The target is an AAA-ATPase-like domain-containing protein from Bacillota, possibly a single domain of it: MLAEFFDITKDSREIFKDTAVMHTSTADDINRYPTIFLTFADAKGSKENIIYQIKSQLMTAYDTYAHVYEELRTFERVKLERISTGLMEEENVSLDKLTNAISFLMLKCHQYYGKKVMLFIDE

The starting binder is a 116-residue nanobody: EVQLVESGGGLVQAGGSLRLSCAASGSISNAYAMGWYRQAPGKQRVVVASIFKSGTLNYSNSVKGRFTISRDNAKNTVYLQMNSLKPEDTAVYYCWLALRLTTRYWGQGTQVTVSS

Modelled complex:
């Protein structure tokens, strides 16, 4: 719910129309920020299930924000190809690889929109 | 929907070679990436080799220098040349095609067995 308030890819005015936040200056921030939402709600159990859920959600975020990395320098394109290969692998994806994937998307979103990226993590 | 059909697998002695082919039911010229996974008994699928639309090639460390991925856009076919085969290369090999960054299709697989 909170992530949907800020998410620039959504139109949340109907959802929030009767909430207190819409009567404050914060209402101007509705749907104004690139937003990445990660949740572990359905990832209970093994460490492998948690990593799988994060990986799956990152793949979705990359597809949602595909427009922010359409124009890349050669160095960035090579990095993206390595990230996409890592996200496609079914075996052990290290936390370092997941962190790099998150950071790359956040950087490209920041450059594209000129705004800080909202990262929400929900358990 | 794109269908992928692998061929060229079989039984081979260690040190030998095989060439796998993957025929696609549609054009591959605009695919973001194509490649091969393999799955050994009791293990998860792992990436073996990838070829990107840009021409970039990636190989897993276990196959670098021994395997070569290539494609023929006119035939809508991806190849994996496997040289200096080892028993640990024994697996079902799956071709895959990514139309977008992370969306993939793959075939039914072809068995490769390398005897010592």
């Amino acid at each position: 719910m909170l992530a949907e308030f800020f998410d620039i890819t959504k139109d949340s005015r109907e959802i929030f129309k009767d909430t207190a936040v819409m009567h404050t200056s914060t209402a101007d921030d509705i749907n104004r920020y690139p937003t990445i939402f990660l949740t572990f709600a359905d990832a209970k159990g093994s460490k492998e299930n948690i990593i799988y859920q994060i990986k799956s959600q990152l793949m979705t975020a990359y597809d949602t924000y595909a427009h922010v990395y359409e124009e890349l320098r050669t160095f960035e394109r090579v990095k993206l190809e390595r990230i996409s290969t890592g996200l496609m692998e079914e075996e052990n994806v290290s936390l370092d690889k997941l962190t790099n994937a998150i950071s790359f998307l956040m950087l490209k979103c920041h450059q594209y929109y000129g705004k800080k990226v909202m990262l929400f993590i929900d358990e | 929907e794109v269908q992928l059909v692998e061929s060229g697998g079989g039984l081979v002695q260690a040190g030998g070679s095989l060439r796998l082919s993957c025929a696609a039911s549609g054009s591959i010229s605009n695919a973001y990436a194509m490649g091969w996974y393999r799955q050994a008994p009791g293990k998860q699928r792992v990436v073996v080799a990838s070829i990107f639309k840009s021409g970039t090639l990636n190989y897993s460390n276990s196959v670098k220098g021994r395997f070569t991925i290539s494609r023929d856009n006119a035939k809508n076919t991806v190849y994996l040349q496997m040289n200096s085969l080892k028993p640990e290369d024994t697996a079902v090999y799956y071709c895959w095609l990514a139309l977008r960054l992370t969306t993939r299709y793959w075939g039914q697989g072809t068995q490769v067995t390398v005897s010592s």

The site of interest spans two helical stretches of the target, M59 to D63 and R77 to M88, and the acidic loop residues E89, E90 and E91. Nanobody positions are numbered sequentially, without an antibody numbering scheme. All structures and binding effects here are computed, and none has been measured at the bench. Each variant is made from the best design so far, the incumbent, and compared with it. At first that is the starting nanobody, which the model cannot place reliably on the target.

L101K gives a worse binder in the prediction. The replacement puts a long, positively charged side chain in place of a hydrophobic one in CDR3. Neither version settles into a trustworthy position, so there are no contacts to explain the difference. L101 stays.

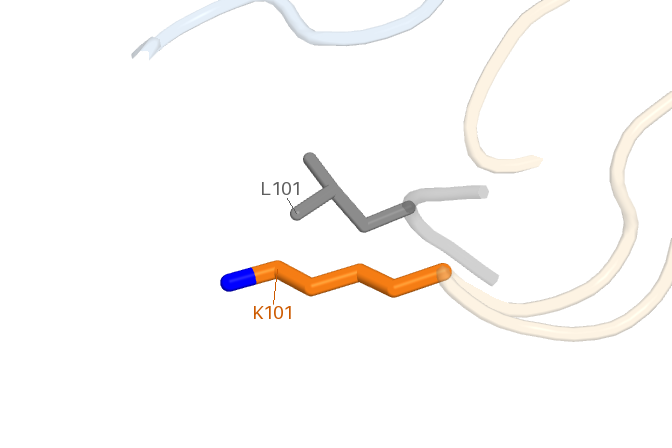
L101K, with the old binder laid onto the new pose and no target residue close enough to draw; close-ups show old side chains in gray, new ones in orange and target residues in blue. These views use one predicted model apiece and draw its polar contacts as dashes; the text goes by what most predictions agree on, which may be fewer bonds.

With Y32F and R100N together, binding is predicted to be far tighter than the incumbent's. A well-defined complex now appears, with F32 in CDR1 resting against the target's S84 and N100 in CDR3 against its D63. The first replacement removes a hydroxyl, which may make the ring easier to bury, and the second trades a long cation for a compact, neutral amide. Because they arrive together, neither can be given the credit. Both are carried forward.

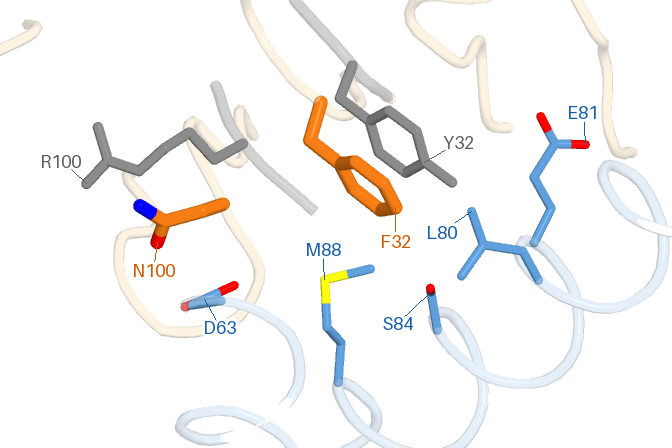
Y32F and R100N, with the target's D63, L80, E81, S84 and M88.

I'd call A98I a heavy loser for predicted binding. A98, in CDR3, only grazes the target's M88, and with isoleucine there the model loses its hold on the complex. A larger hydrophobic group beside a methionine can look attractive, but a light contact need not mean spare room. The branched side chain probably crowds the interface or disturbs the loop, and alanine is kept.

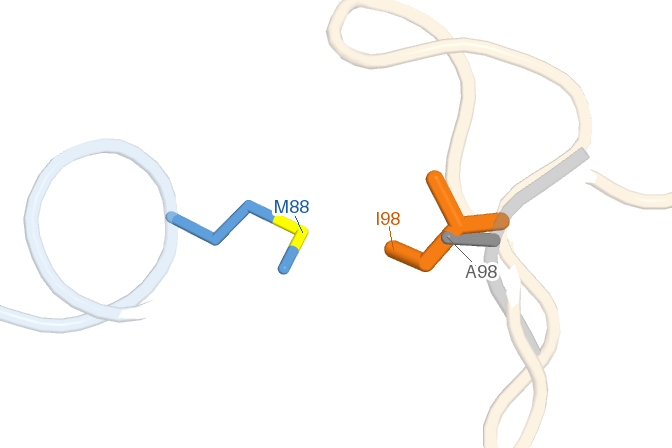
A98I, shown with the target's M88.

Predicted affinity after L101E stands far below the incumbent's. We can now see what the binder's L101 does: its side chain nestles among the target's M59, Y62, S84 and M88, while its backbone hydrogen-bonds to D63. It thus links both helical stretches. Glutamate would bring a negative charge into a largely nonpolar patch beside an aspartate, and this variant has no dependable binding mode. The cost of burying a charge is a likely reason, and it would fit the earlier lysine too.

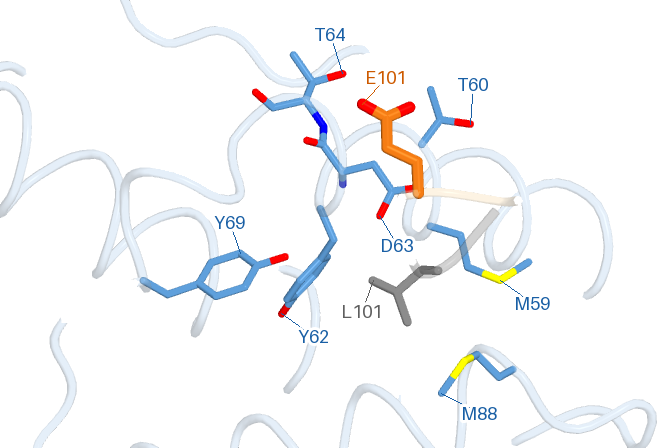
L101E laid onto the earlier design's pose, with target residues including M59, Y62, D63 and M88.

The binder with F52R underperforms the incumbent in the model. F52, in CDR2, lies against the target's E81. Arginine instead forms hydrogen bonds to S84 and T85 and a salt bridge with E89, while the nanobody shifts and its F32 gains contact with the target's M88. These look like good interactions, but they may not repay the loss of the ring's fit or the cost of stripping water from charged groups. F52 stays.

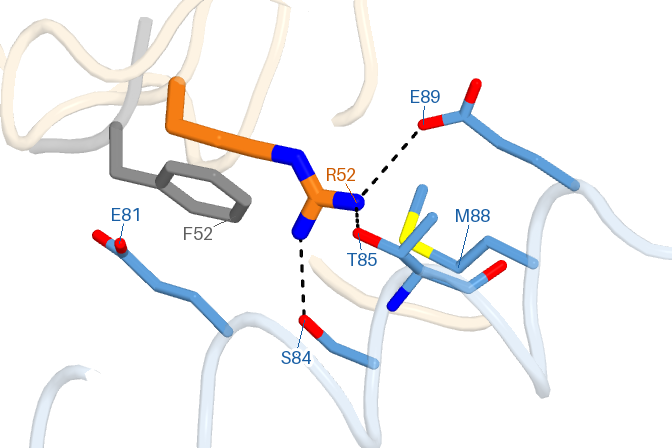
F52R, with the target's E81, S84, T85, M88 and E89.

The variant carrying F52H and T102S is expected to bind less tightly than the incumbent. H52 keeps the contact with the target's E81 and adds hydrogen bonds to T85 and E89. In CDR3, S102 preserves threonine's backbone and side-chain hydrogen bonds to the target's D63 but, lacking the methyl group, gives up its contact with M59.

Elsewhere, the binder's S50 and W96 engage the target's E89, and F32 reaches M88 as R104 stops lying against it. Added hydrogen bonds again fail to yield a better design, although we cannot tell which replacement is responsible. Neither is kept.

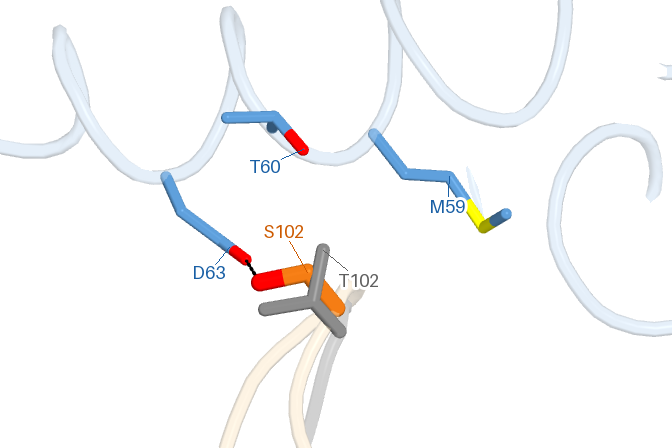
T102S, with the target's M59, T60 and D63.

F52A makes a much worse binder, by the prediction. Cutting the side chain back to a methyl removes the ring that covered the target's E81, and the nanobody can no longer be positioned with confidence. Glutamate has nonpolar carbons beneath its charged tip, and a broad ring lying across them may provide support that alanine cannot.

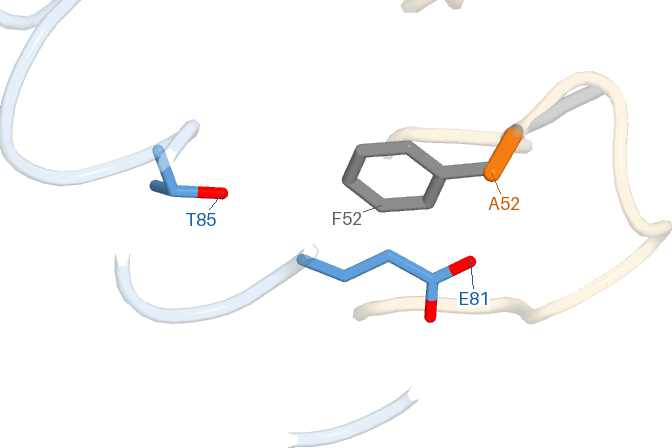
F52A laid onto the earlier design's pose, with the target's E81 and T85.

S54G is predicted to loosen binding relative to the incumbent. S54, also in CDR2, hydrogen-bonds to the target's E81. Glycine makes no lasting contact, and the nanobody adopts a different pose. Losing the hydroxyl could account for this, as could the extra backbone freedom that glycine gives a loop. Serine is retained.

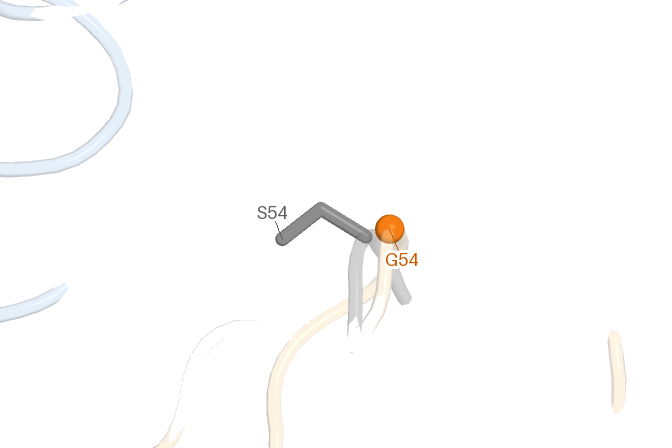
S54G, with the old binder laid onto the new pose and no target residue near enough to draw.

I'd count N58L a winner for predicted binding. N58, in CDR2, has no consistent partner on the target, whereas leucine leans against E81 and R82. Both are charged residues, but their aliphatic stems offer a surface that plausibly suits a hydrophobic side chain. The binder's framework Y37 also gains a hydrogen bond to the backbone of the target's M88, and T102 fits more closely against D63. This variant becomes the incumbent.

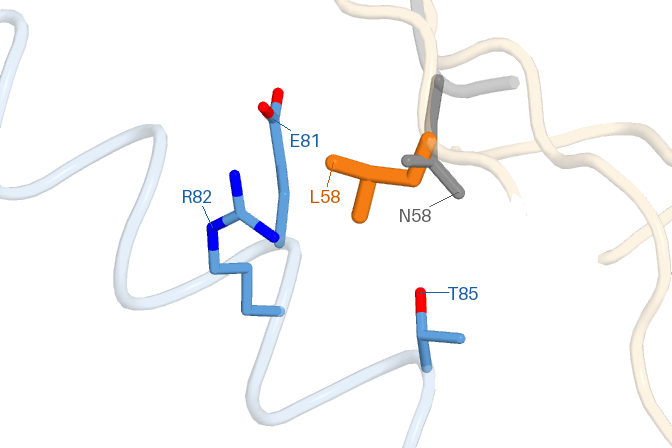
N58L, with the target's E81, R82 and T85.

Computed affinity after T56S stands above the incumbent's. T56, in CDR2, both presses against the target's E81 and hydrogen-bonds to it, while serine keeps just the hydrogen bond. The binder's F32 gains contact with the target's M88, and the Y37 and T102 contacts acquired a moment ago disappear. Dropping the methyl may let the loop settle more comfortably, but the contacts do not clearly explain the improvement. S56 is carried forward.

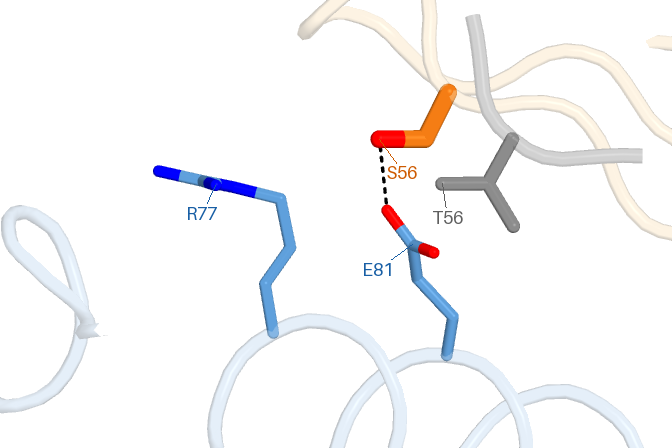
T56S, with the target's R77 and E81.

The binder with F52K and L58V falls far short of the incumbent in the prediction. F52 had rested on the target's E81 and L58 on its R82. Now the nanobody shifts, K52 only brushes the target's D63, and the shorter V58 finds no regular partner. The binder's R45 also loses its salt bridge with E90, and R104 no longer lies against M88. An acidic surface evidently does not guarantee a gain from adding lysine, though the damage cannot be divided between the two replacements. Both are dropped.

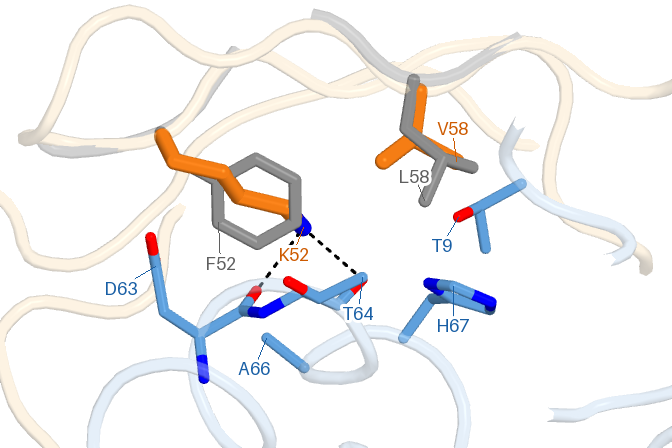
F52K and L58V, with the old binder laid onto the new pose and target residues including D63, T64 and H67.

The F52L variant is expected to bind much less tightly than the incumbent. The nanobody takes up a different pose, in which its L52 meets the target's Y52 and the contact with E81 is gone. Leucine keeps the hydrophobic character of phenylalanine but not its flat shape or reach, which suggests that hydrophobicity alone is insufficient here.

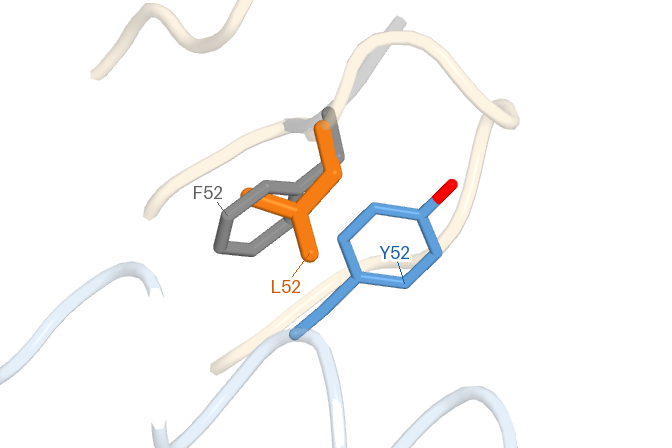
F52L, with the old binder laid onto the new pose and the target's Y52 drawn.

L101P with R104S yields a far worse predicted binder. No reliable complex remains after these two CDR3 replacements. Proline lacks both leucine's reach into the patch around the target's M59, Y62, S84 and M88 and the backbone NH that could donate a hydrogen bond to D63. Serine is probably too short to stand in for R104, which lies along the target's M88 and hydrogen-bonds to its backbone. Either loss could be enough, and neither replacement is kept.

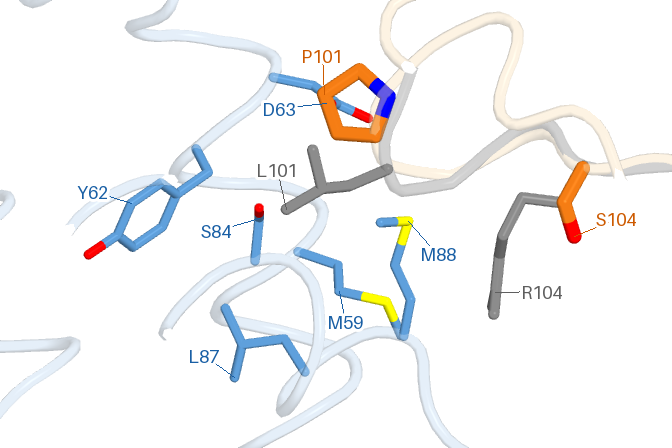
L101P and R104S laid onto the earlier design's pose, with the target's M59, Y62, D63, S84, L87 and M88.

With S56H, predicted binding is about on par with the incumbent's. Histidine preserves serine's hydrogen bond to the target's E81 and also rests against E81 and R77, while the binder's S54 picks up contact with R77. The position seems to have room for a larger hydrogen-bonding residue, but the added surface brings no clear benefit. The incumbent keeps S56.

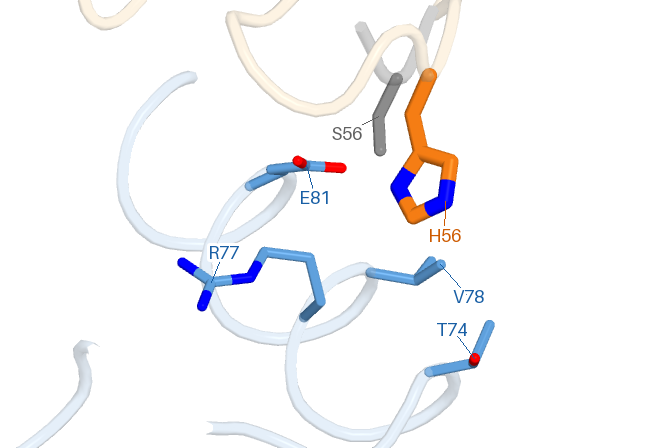
S56H, with the target's T74, R77, V78 and E81.

I'd call the pairing of S56A and L58I a large setback for predicted binding. A56 cannot make serine's hydrogen bond and only skims the target's E81. I58 still touches R82, as leucine does, and reaches E81 too. The missing hydrogen bond is a tempting explanation, since threonine, serine and histidine all supply it. However, isoleucine branches closer to the backbone and could carry a cost of its own, and this variant cannot separate the two. Both are set aside.

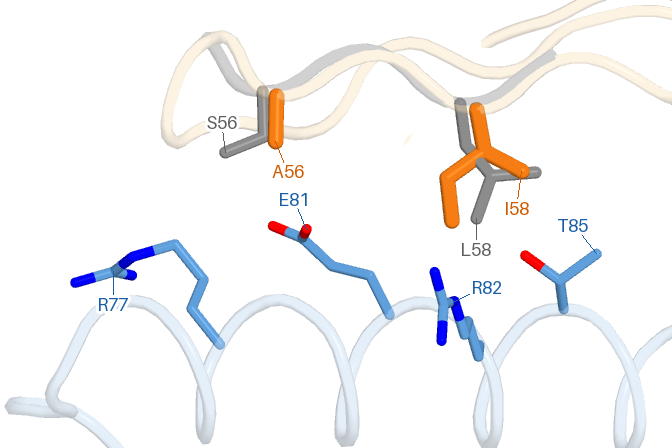
S56A and L58I, with the target's R77, E81, R82 and T85.

Modelled affinity after F52V stands far below the incumbent's. The short, branched valine replaces the ring on the target's E81, and the model finds no convincing placement. Variants with alanine, valine, leucine or lysine here all lose heavily, while those with arginine or histidine lose less. Allowing for the paired replacements, this suggests a preference for a large side chain with a flat group, best met by phenylalanine among those tried.

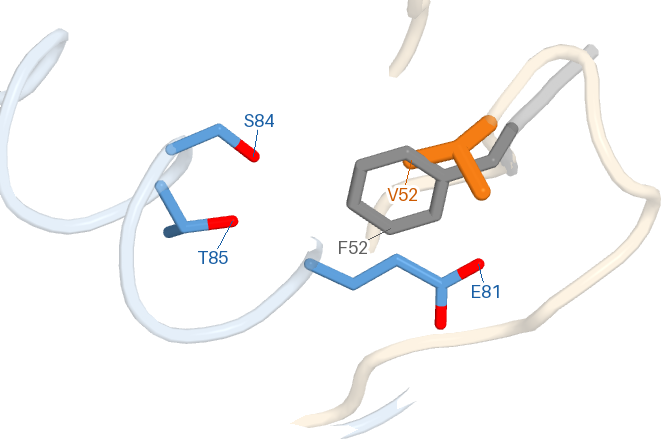
F52V laid onto the earlier design's pose, with the target's E81, S84 and T85.

The binder with T102A is predicted to underperform the incumbent by a wide margin. T102 sits against the target's M59 and T60 and hydrogen-bonds to D63 through both backbone and side chain. Alanine removes the hydroxyl and a methyl, and the complex becomes uncertain. The earlier variant containing serine kept those hydrogen bonds and remained docked, so the hydroxyl probably matters, with the methyl perhaps adding fit.

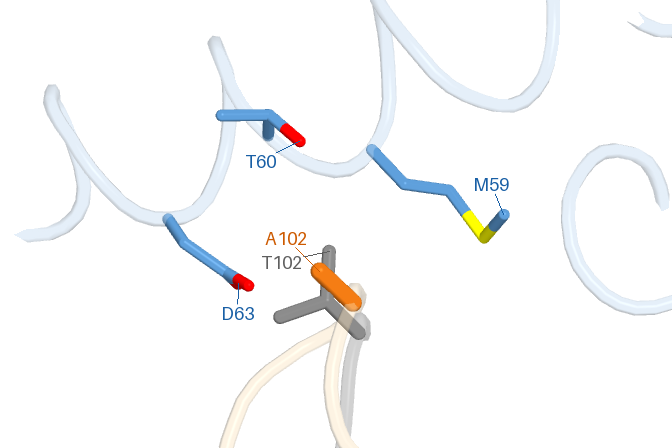
T102A, with the target's M59, T60 and D63.

The best design overall carries Y32F, T56S, N58L and R100N. It has a confidently modelled interface and is predicted to bind far better than the start.

Its sequence is: EVQLVESGGGLVQAGGSLRLSCAASGSISNAFAMGWYRQAPGKQRVVVASIFKSGSLLYSNSVKGRFTISRDNAKNTVYLQMNSLKPEDTAVYYCWLALNLTTRYWGQGTQVTVSS

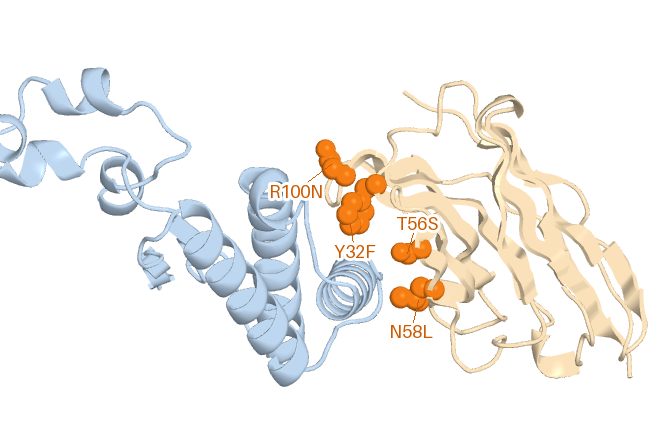
The final complex, with the target in pale blue, the binder in pale orange and side chains that differ from the start as orange spheres.

For this target, the predictions favor a CDR3 that combines nonpolar fit with hydrogen bonds to D63. The binder's L101 fills the patch formed by the target's M59, Y62, S84 and M88, and T102 offers D63 a hydroxyl. Binder position 98 does better small, and R104 and W96 flank the target's M88. F32 and N100 are favored as a pair.

In CDR2, the predictions favor phenylalanine at 52 against the target's E81, serine at 54, a hydrogen-bonding residue such as serine or histidine at 56, and leucine at 58 against the target's R82. The framework's Y37, Q44, R45 and V47 meet the acidic loop, with R45 forming a salt bridge to E90, while the binder's K64 sits near the like-charged R82 of the target. None of these framework positions was varied.

The predictions argue against charge at binder position 101, branched bulk at 98, aliphatic residues at 52, and removing the hydroxyl at 54 or 102. They also give no support to trading the ring at 52 for a positive charge simply because the target surface is acidic.